Side-chain changes in a minibinder against a phage integrase SAM-like domain protein

The target is a phage integrase SAM-like domain-containing protein from Bacteroidales, possibly a single domain of it.

Target sequence: MLTVSQLLQARPDYFENHEKIKNGKLVKSVGTASMYKQLRNSLANFVQTKFRKELSRYYFTDITQTCLLEYVVFLEKRGIENGNKAGLRQLLRMFRALVNHAADELHMYGANPAIFESAAEKMARG

Starting binder: DNIEYAAAIVFDALLKAPDDETFDEVRTRFTAIIRRALERNGGRLRFSPEDMAELEEVAREFFSR

A model of the two together, with the target as the first chain:
Amino acid sequence: MLTVSQLLQARPDYFENHEKIKNGKLVKSVGTASMYKQLRNSLANFVQTKFRKELSRYYFTDITQTCLLEYVVFLEKRGIENGNKAGLRQLLRMFRALVNHAADELHMYGANPAIFESAAEKMARG
Amino acid sequence: DNIEYAAAIVFDALLKAPDDETFDEVRTRFTAIIRRALERNGGRLRFSPEDMAELEEVAREFFSR
């Protein structure tokens, strides 16, 4: 069974390899792979800081709404300290994409895209 | 649960922000509220009714234009 860490190793490799064979349109695939690598590093730092453990011991069941809200605060603090807030928006998009892929395509236990749903989407479902 | 509803409010705004400037403004305001809630509760995330009202006002303000 793949873990969060194993999937974050696999996703950059996938995009680097598949986009290389699409008539030299490597820039977009390299950009997507780069963003997944940035998410991997950012999440590893968060997990170490908050839970004092390596990303390899962080599971999809650990990705709760509480965790997401705390991650946003972590990104804000890091952005202020580093003077660079440009990637935070894309990091959140990539995080959602990771969870969606794990749940919808790989059917991984504990991966729950509903944690990213808007209030309107939640009301429409129930 | 307040956490579920708070997350829905926050991520609705953050994931739907139309540009980086709007995203940064909304994020700054949300993180201030979340940080204060964490500090008030000893590092545990809990939202008071007042915190929820603030989150809702931020979202309403930005979704109005």

Every structure and every effect on binding described here is a computed prediction, not a measurement.

Round 1 puts isoleucine in place of Phe11, in the binder's first helix, and glutamine in place of Phe23, in its second. The pair is predicted to weaken binding. Phe11 lies against the target's Leu68, Leu69, Val72 and Leu92, whereas isoleucine reaches only Leu68. Gln23 hydrogen-bonds to the backbone of target Arg89 but also lets go of Leu92. Lost hydrophobic packing is the likely cost, and the starting binder remains the working design.

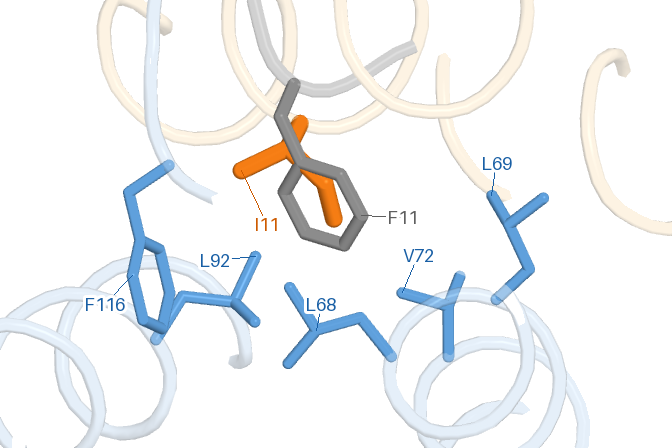
Isoleucine (new, orange) in place of Phe11 (old, gray), with target Leu68, Leu69, Val72, Leu92 and Phe116 (blue). These views use one predicted model apiece and draw its polar contacts as dashes; the discussion ignores those that don't recur across predictions.

Round 2 tries tyrosine in place of Asp19, in the loop between those helices, and asparagine in place of Leu38, in the second helix. The modelled interface deteriorates sharply. The old residues only graze target Arg89 and Glu70, respectively, and the variant cannot be placed reliably, so contacts do not explain the result.

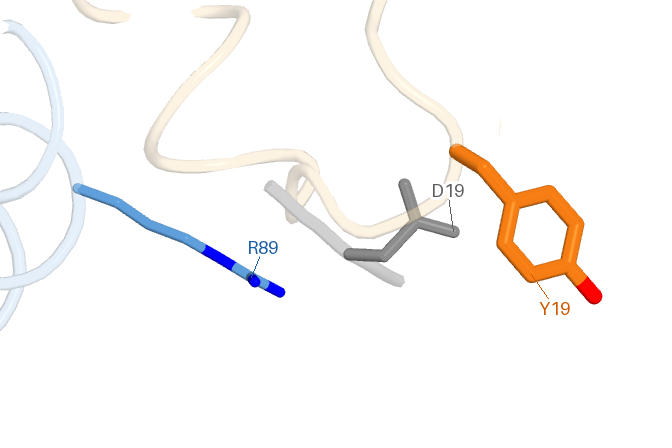
Tyrosine in place of Asp19, overlaid on the earlier pose, with target Arg89.

With methionine in place of Leu14 in the first helix and leucine in place of Arg27 in the second, round 3 leaves predicted binding about the same. Met14 keeps target Leu92 and trades Val72 for Arg89 and Arg93. Leu27 gives up a salt bridge to target Glu76, but escapes the like charge of Lys85 and picks up Val72. Gains and losses may cancel, and neither change is kept.

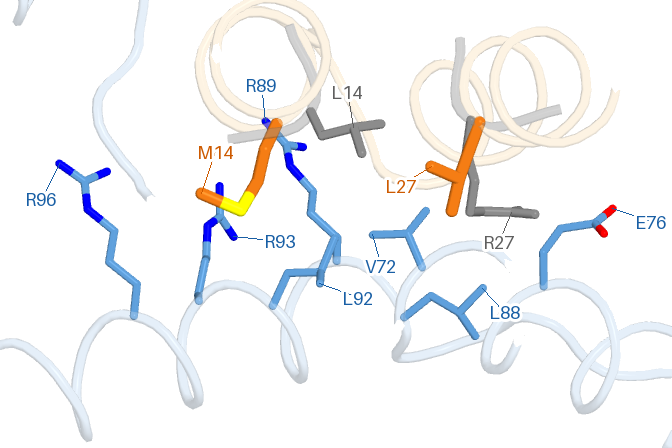
Methionine in place of Leu14 and leucine in place of Arg27, with target Val72, Glu76, Leu88, Leu92 and Arg93.

Round 4 alters the first helix, with glutamate in place of Tyr5 and isoleucine in place of Ala7. This is expected to hurt badly. Tyr5 hardly meets the target, while Ala7 rests against its Gln65 and Leu69. A larger side chain may not fit there, though the variant yields no dependable structure to check.

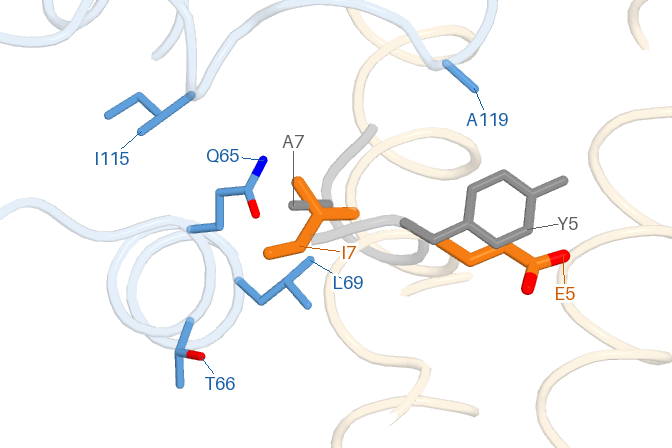
Isoleucine in place of Ala7 and glutamate in place of Tyr5, with target Gln65, Leu69 and Ala119.

In round 5, asparagine in place of Asp12 in the first helix joins tyrosine in place of Leu45, in the loop after the second. The variant comes out behind in the prediction. Asn12 still touches target Ser118. Tyr45 keeps target Leu69 but shifts from Thr66 to Glu70 and Val73, while the binder's Ile3, Ala8 and Thr31 lose some packing. The bulky ring may disturb how the helices sit.

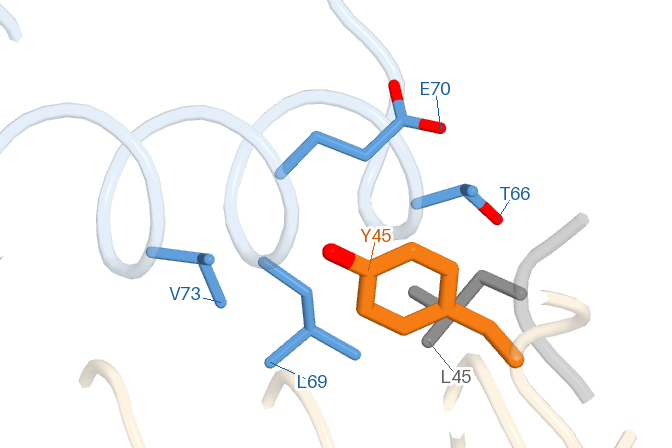
Tyrosine in place of Leu45, with target Thr66, Leu69, Glu70 and Val73.

Round 6 places two changes in the first helix, glycine in place of Ala8 and methionine in place of Phe11. Together they are predicted to strengthen binding. Gly8 gives up alanine's packing against target Ser118, Ala119 and Lys122. Met11 holds target Leu68 and Leu92, exchanging Leu69 and Val72 for Phe116, and the binder's Leu15 gains packing and a backbone hydrogen bond with target Arg93. A flexible hydrophobic chain may let the helix settle better, although the two changes cannot be judged separately. Both enter the working design.

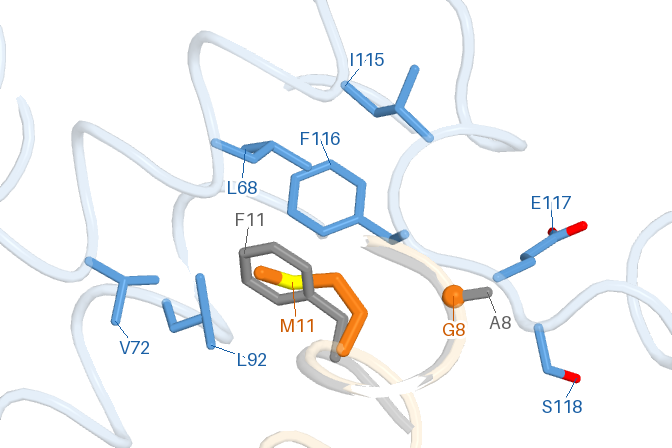
Methionine in place of Phe11 and glycine in place of Ala8, with target Leu68, Leu92, Phe116 and Ser118.

Round 7 stays on that helix, with phenylalanine in place of Asp12 and arginine in place of Leu14. The pair is predicted to destabilize the complex severely, and no trustworthy arrangement emerges. Asp12 sits by target Ser118, close to the like charge of Glu121, while Leu14 covers target Val72 and Leu92. Forcing a charge onto that nonpolar patch plausibly outweighs any relief from repulsion.

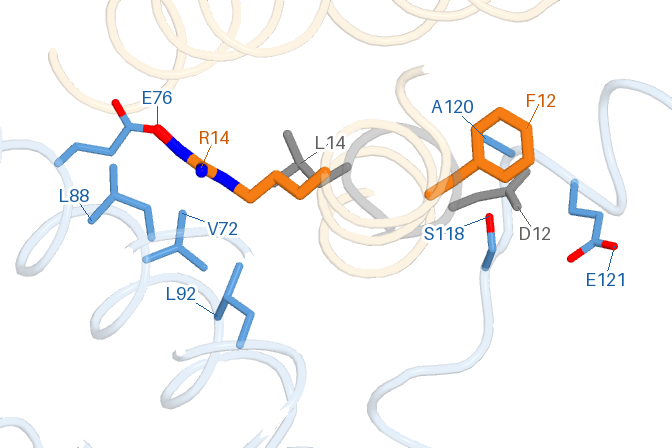
Arginine in place of Leu14 and phenylalanine in place of Asp12, with target Val72, Leu92, Ser118 and Glu121.

Round 8 moves to the second helix, with asparagine in place of Thr31 and proline in place of Arg35. The modelled interface deteriorates. Thr31 touches target Val72 and Val73 and hydrogen-bonds to Glu76, with which the binder's Arg35 forms a salt bridge. Asn31 merely brushes that glutamate, and Pro35 makes no lasting contact. Proline, lacking a backbone amide hydrogen, may also disrupt the helix.

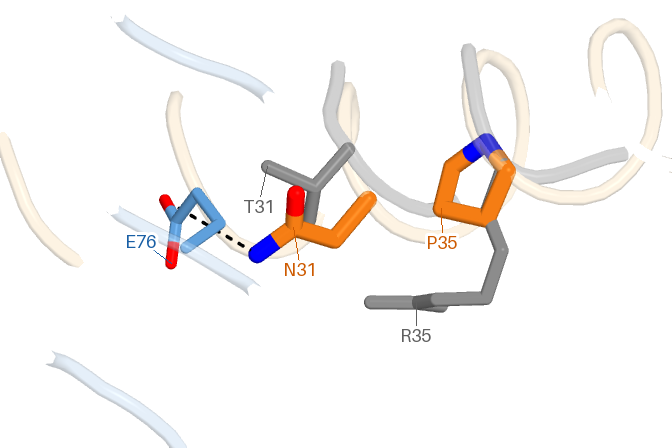
Asparagine in place of Thr31 and proline in place of Arg35 near target Glu76, with the old binder overlaid on the new pose.

Round 9, on the same helix, puts histidine in place of Phe23 and alanine in place of Thr31. This variant comes out ahead in the prediction. His23 keeps target Arg89 but releases Leu88 and Leu92. Ala31 still meets target Val73 and Glu76, without threonine's hydrogen bond. The benefit may be indirect: the binder's Asp24 now reaches target Lys85, and its Thr28 hydrogen-bonds to target Glu76, though Arg35 loses its salt bridge. Both changes join the working design.

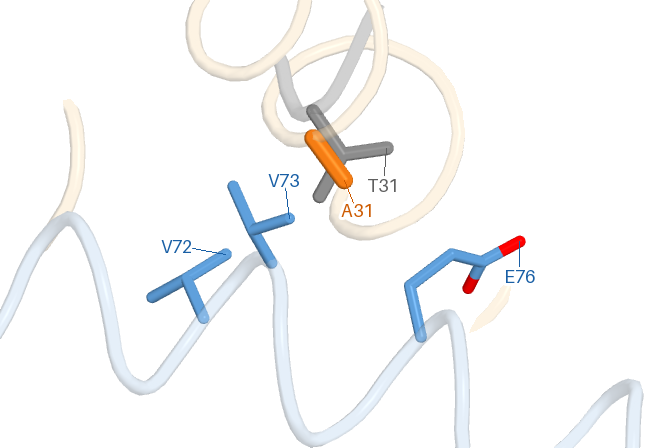
Alanine in place of Thr31, with target Val72, Val73 and Glu76.

Valine in place of Leu15 in the first helix and alanine in place of loop residue Leu45 make up round 10, which is expected to hurt. Leu15 spans target Leu92, Arg93, Arg96 and Phe116, but valine reaches only Arg96. Ala45 loses target Leu69 and scarcely meets Thr66. Both replacements seem too short to fill the space the leucines occupy.

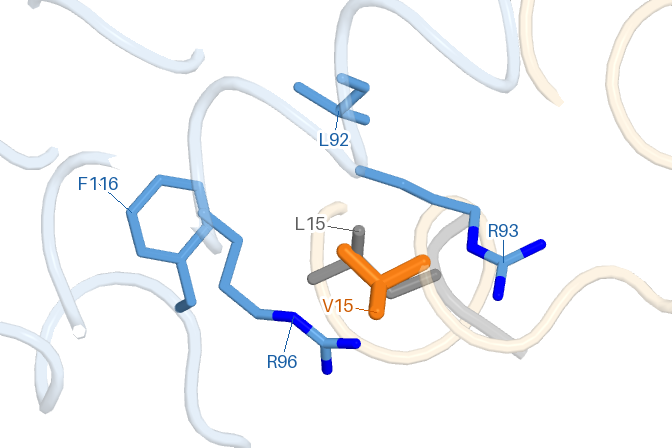
Valine in place of Leu15, with target Leu92, Arg93, Arg96 and Phe116.

Round 11 brings aspartate in place of Glu4 and glutamate in place of Gly8, a turn apart in the first helix. Predicted binding is essentially unchanged. The shorter Asp4 keeps target Gln65 but loses the salt bridge to Lys122. Glu8 takes over that bridge and also touches target Ser118 and Ala119. The charge pair appears simply to have moved, and the working design stays as it is.

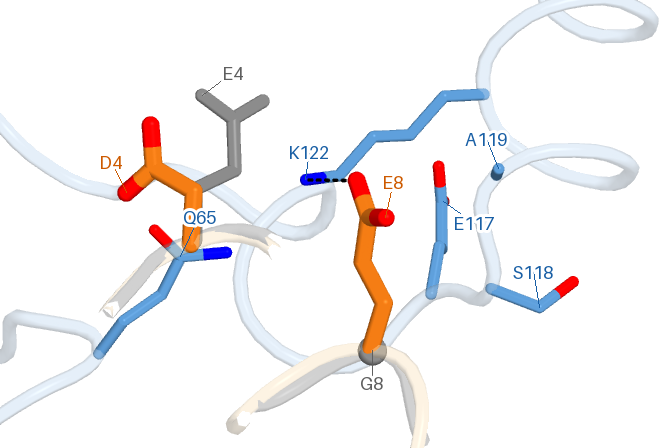
Glutamate in place of Gly8 and aspartate in place of Glu4, with target Gln65, Ser118, Ala119 and Lys122.

Round 12 changes one residue on each helix, with threonine in place of Ala7 and tyrosine in place of Ala31. It falls far behind in the prediction. Thr7 keeps alanine's partners and Tyr31 adds target Lys77 and Ile80, yet the binder's Met11, Pro18 and Asp24 lose target Leu92, Arg89 and Lys85, respectively. Extra bulk may gain local contacts at the expense of the overall fit.

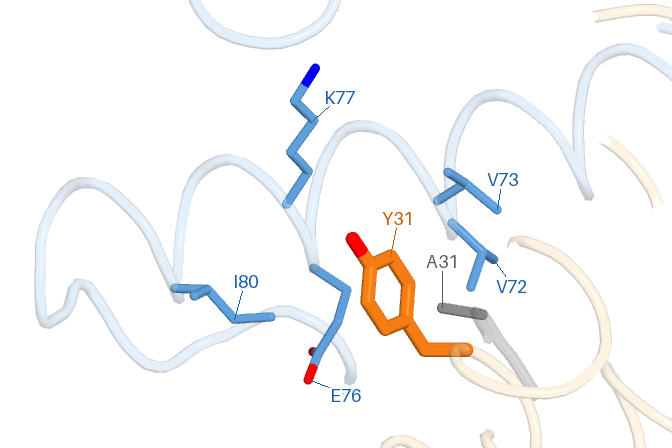
Tyrosine in place of Ala31, with target Val73, Glu76, Lys77 and Ile80.

In round 13, the first helix takes leucine in place of Ala7 and glutamate in place of Met11. These changes are predicted to weaken binding greatly, leaving the binder's position uncertain. Glutamate would bring a charge to where methionine meets target Leu68, Leu92 and Phe116, and burying it is probably costly. Leucine may also crowd target Gln65 and Leu69.

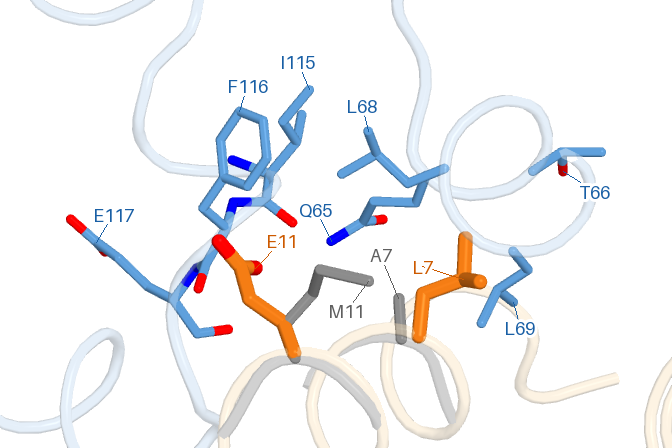
Glutamate in place of Met11 and leucine in place of Ala7, overlaid on the earlier pose, with target Gln65, Leu68, Leu69 and Phe116.

Round 14 tests threonine in place of Ile3, early in the first helix, and asparagine in place of Thr28, in the second. The modelled interface deteriorates markedly. Position 3 slides from target Gln65 to Thr66, and Asn28 loses threonine's hydrogen bond and packing with target Glu76. The binder's Glu4 and Met11 also part from target Lys122 and Leu92, suggesting a disturbance along both helices.

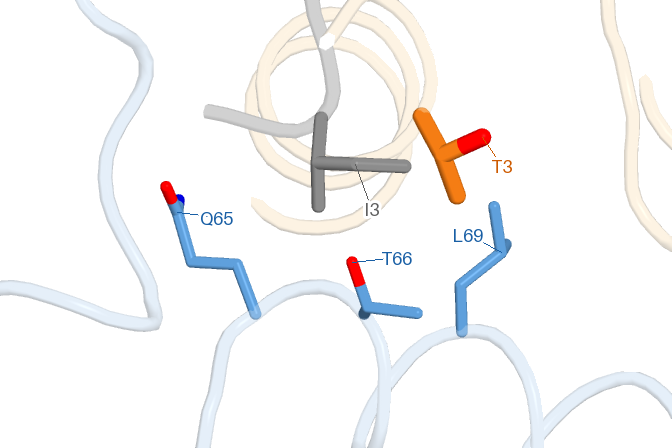
Threonine in place of Ile3, with target Gln65, Thr66 and Leu69.

Round 15 combines alanine in place of Pro18, in the connecting loop, with phenylalanine in place of Leu38, in the second helix. This is predicted to destabilize the complex strongly. Position 18 loses its backbone hydrogen bond to target Arg89, and Phe38 only skims target Glu70, against which leucine rests. Proline's rigidity may help shape the loop, but these modest losses hardly account for so large an effect.

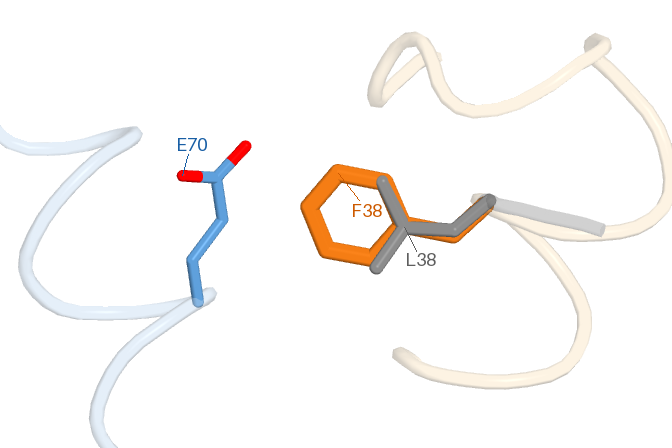
Phenylalanine in place of Leu38, with target Glu70.

With glycine in place of Asp19 in that loop and threonine in place of Asp24 in the second helix, round 16 comes out behind in the prediction. Neither new residue holds a contact, whereas Asp19 grazes target Arg89 and Asp24 lies against target Lys85. Negative charge probably suits this basic stretch of the target.

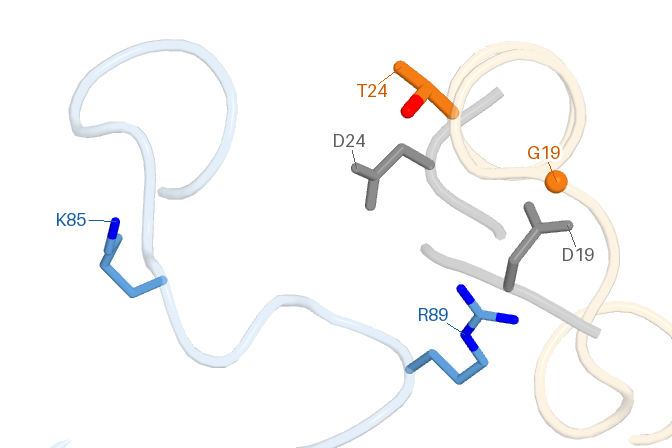
Threonine in place of Asp24 and glycine in place of Asp19, with target Lys85 and Arg89.

Round 17 introduces tryptophan in place of Pro18 in the loop and isoleucine in place of Thr28 in the second helix. The combination is expected to hurt. Trp18 retains the backbone hydrogen bond to target Arg89, but its neighbor Ala17 loses its own. Ile28 has no hydroxyl to offer target Glu76 and almost loses touch with it, which may add to the cost.

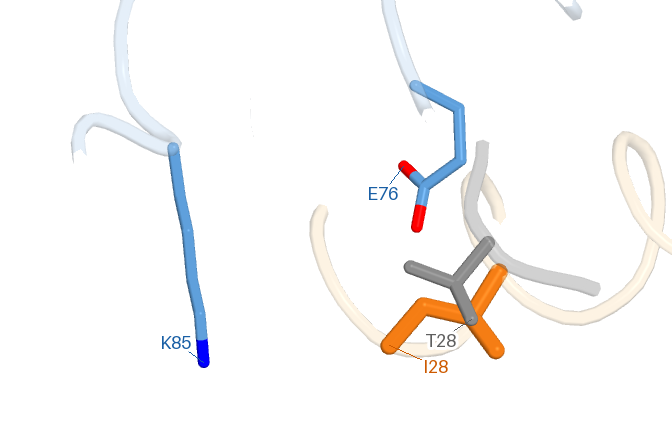
Isoleucine in place of Thr28, with target Glu76 and Lys85.

Round 18 pairs two loop changes seen earlier, tyrosine in place of Asp19 and alanine in place of Leu45. Binding is predicted to weaken drastically. Tyr19 stays at the fringe of target Arg89, now without a complementary charge, and Ala45 keeps target Thr66 but loses Leu69. The binder's Glu4 also loses its salt bridge to target Lys122. Either change could be responsible, since neither is tried alone.

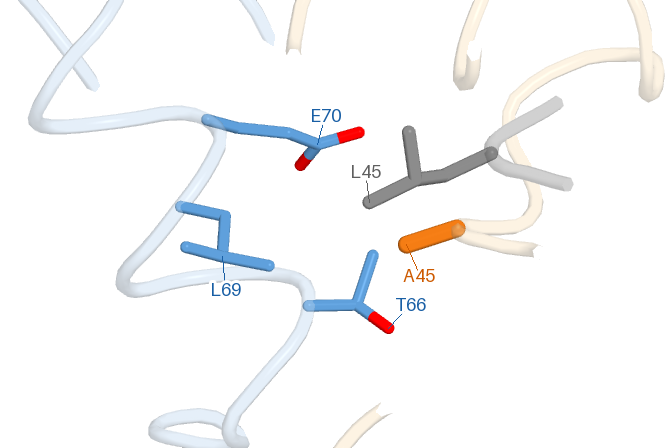
Alanine in place of Leu45, with target Thr66, Leu69 and Glu70.

Round 19 puts isoleucine in place of Leu15 in the first helix and tyrosine in place of His23 in the second. The modelled interface deteriorates. Tyr23 adds packing against target Leu88 and a hydrogen bond to its backbone. Ile15 keeps the backbone hydrogen bond to target Arg93 but packs only against Arg96, as valine does. Branching next to the backbone seems a poor match for this site.

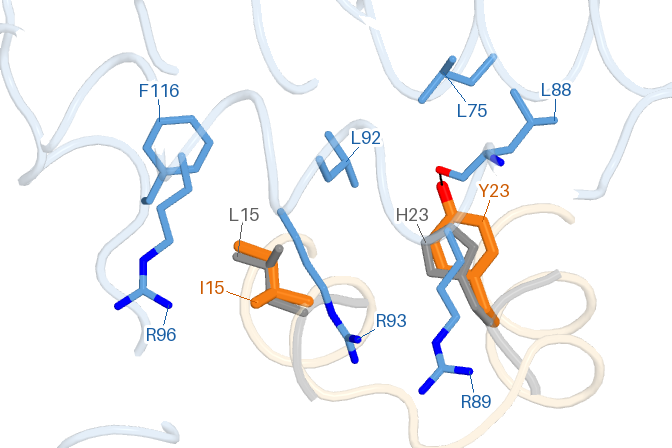
Isoleucine in place of Leu15 and tyrosine in place of His23, with target Leu88, Arg89, Leu92, Arg93, Arg96 and Phe116.

The best design overall is the working design from round 9, with glycine in place of Ala8, methionine in place of Phe11, histidine in place of Phe23 and alanine in place of Thr31. It comes out far ahead of the starting binder in the prediction, and its interface is modelled with confidence.

Final binder: DNIEYAAGIVMDALLKAPDDETHDEVRTRFAAIIRRALERNGGRLRFSPEDMAELEEVAREFFSR

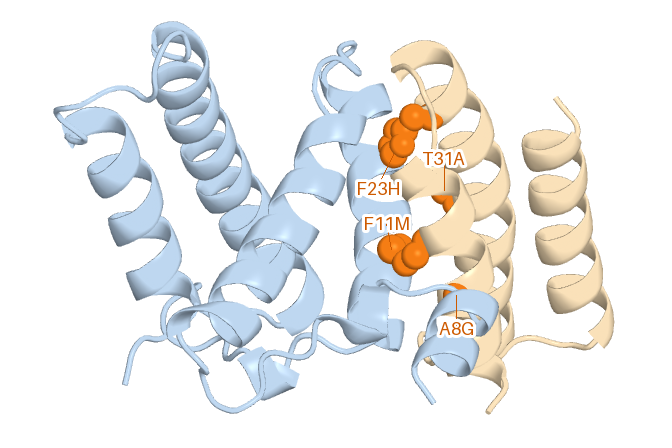
The whole final complex, with the target pale blue, the binder pale orange and side chains that differ from the start as orange spheres.

Because every change comes paired with another, lessons about single positions are inferences. The predictions favor a hydrophobic center, with the binder's Met11, Leu14 and Leu15 covering target Leu68, Val72, Leu92 and Phe116, and its Leu45 against target Thr66 and Leu69. Around it they favor matched polar groups: an acid at binder position 4 or 8 for target Lys122, the hydroxyl of Thr28 for target Glu76, and Asp20 and Asp24 facing target Arg89 and Lys85. The binder's loop does best with Pro18 and Asp19 intact and its backbone hydrogen-bonded to target Arg89.

They also favor modest size on the binder, with alanine at 7 and 31, histidine at 23 and leucine retained at 38. They disfavor charge at 11 or 14, valine or isoleucine at 15, anything larger than alanine at 7, a much smaller or larger residue at 45, and proline within the second helix. Added contacts are not expected to help if they pull the hydrophobic center away from the target.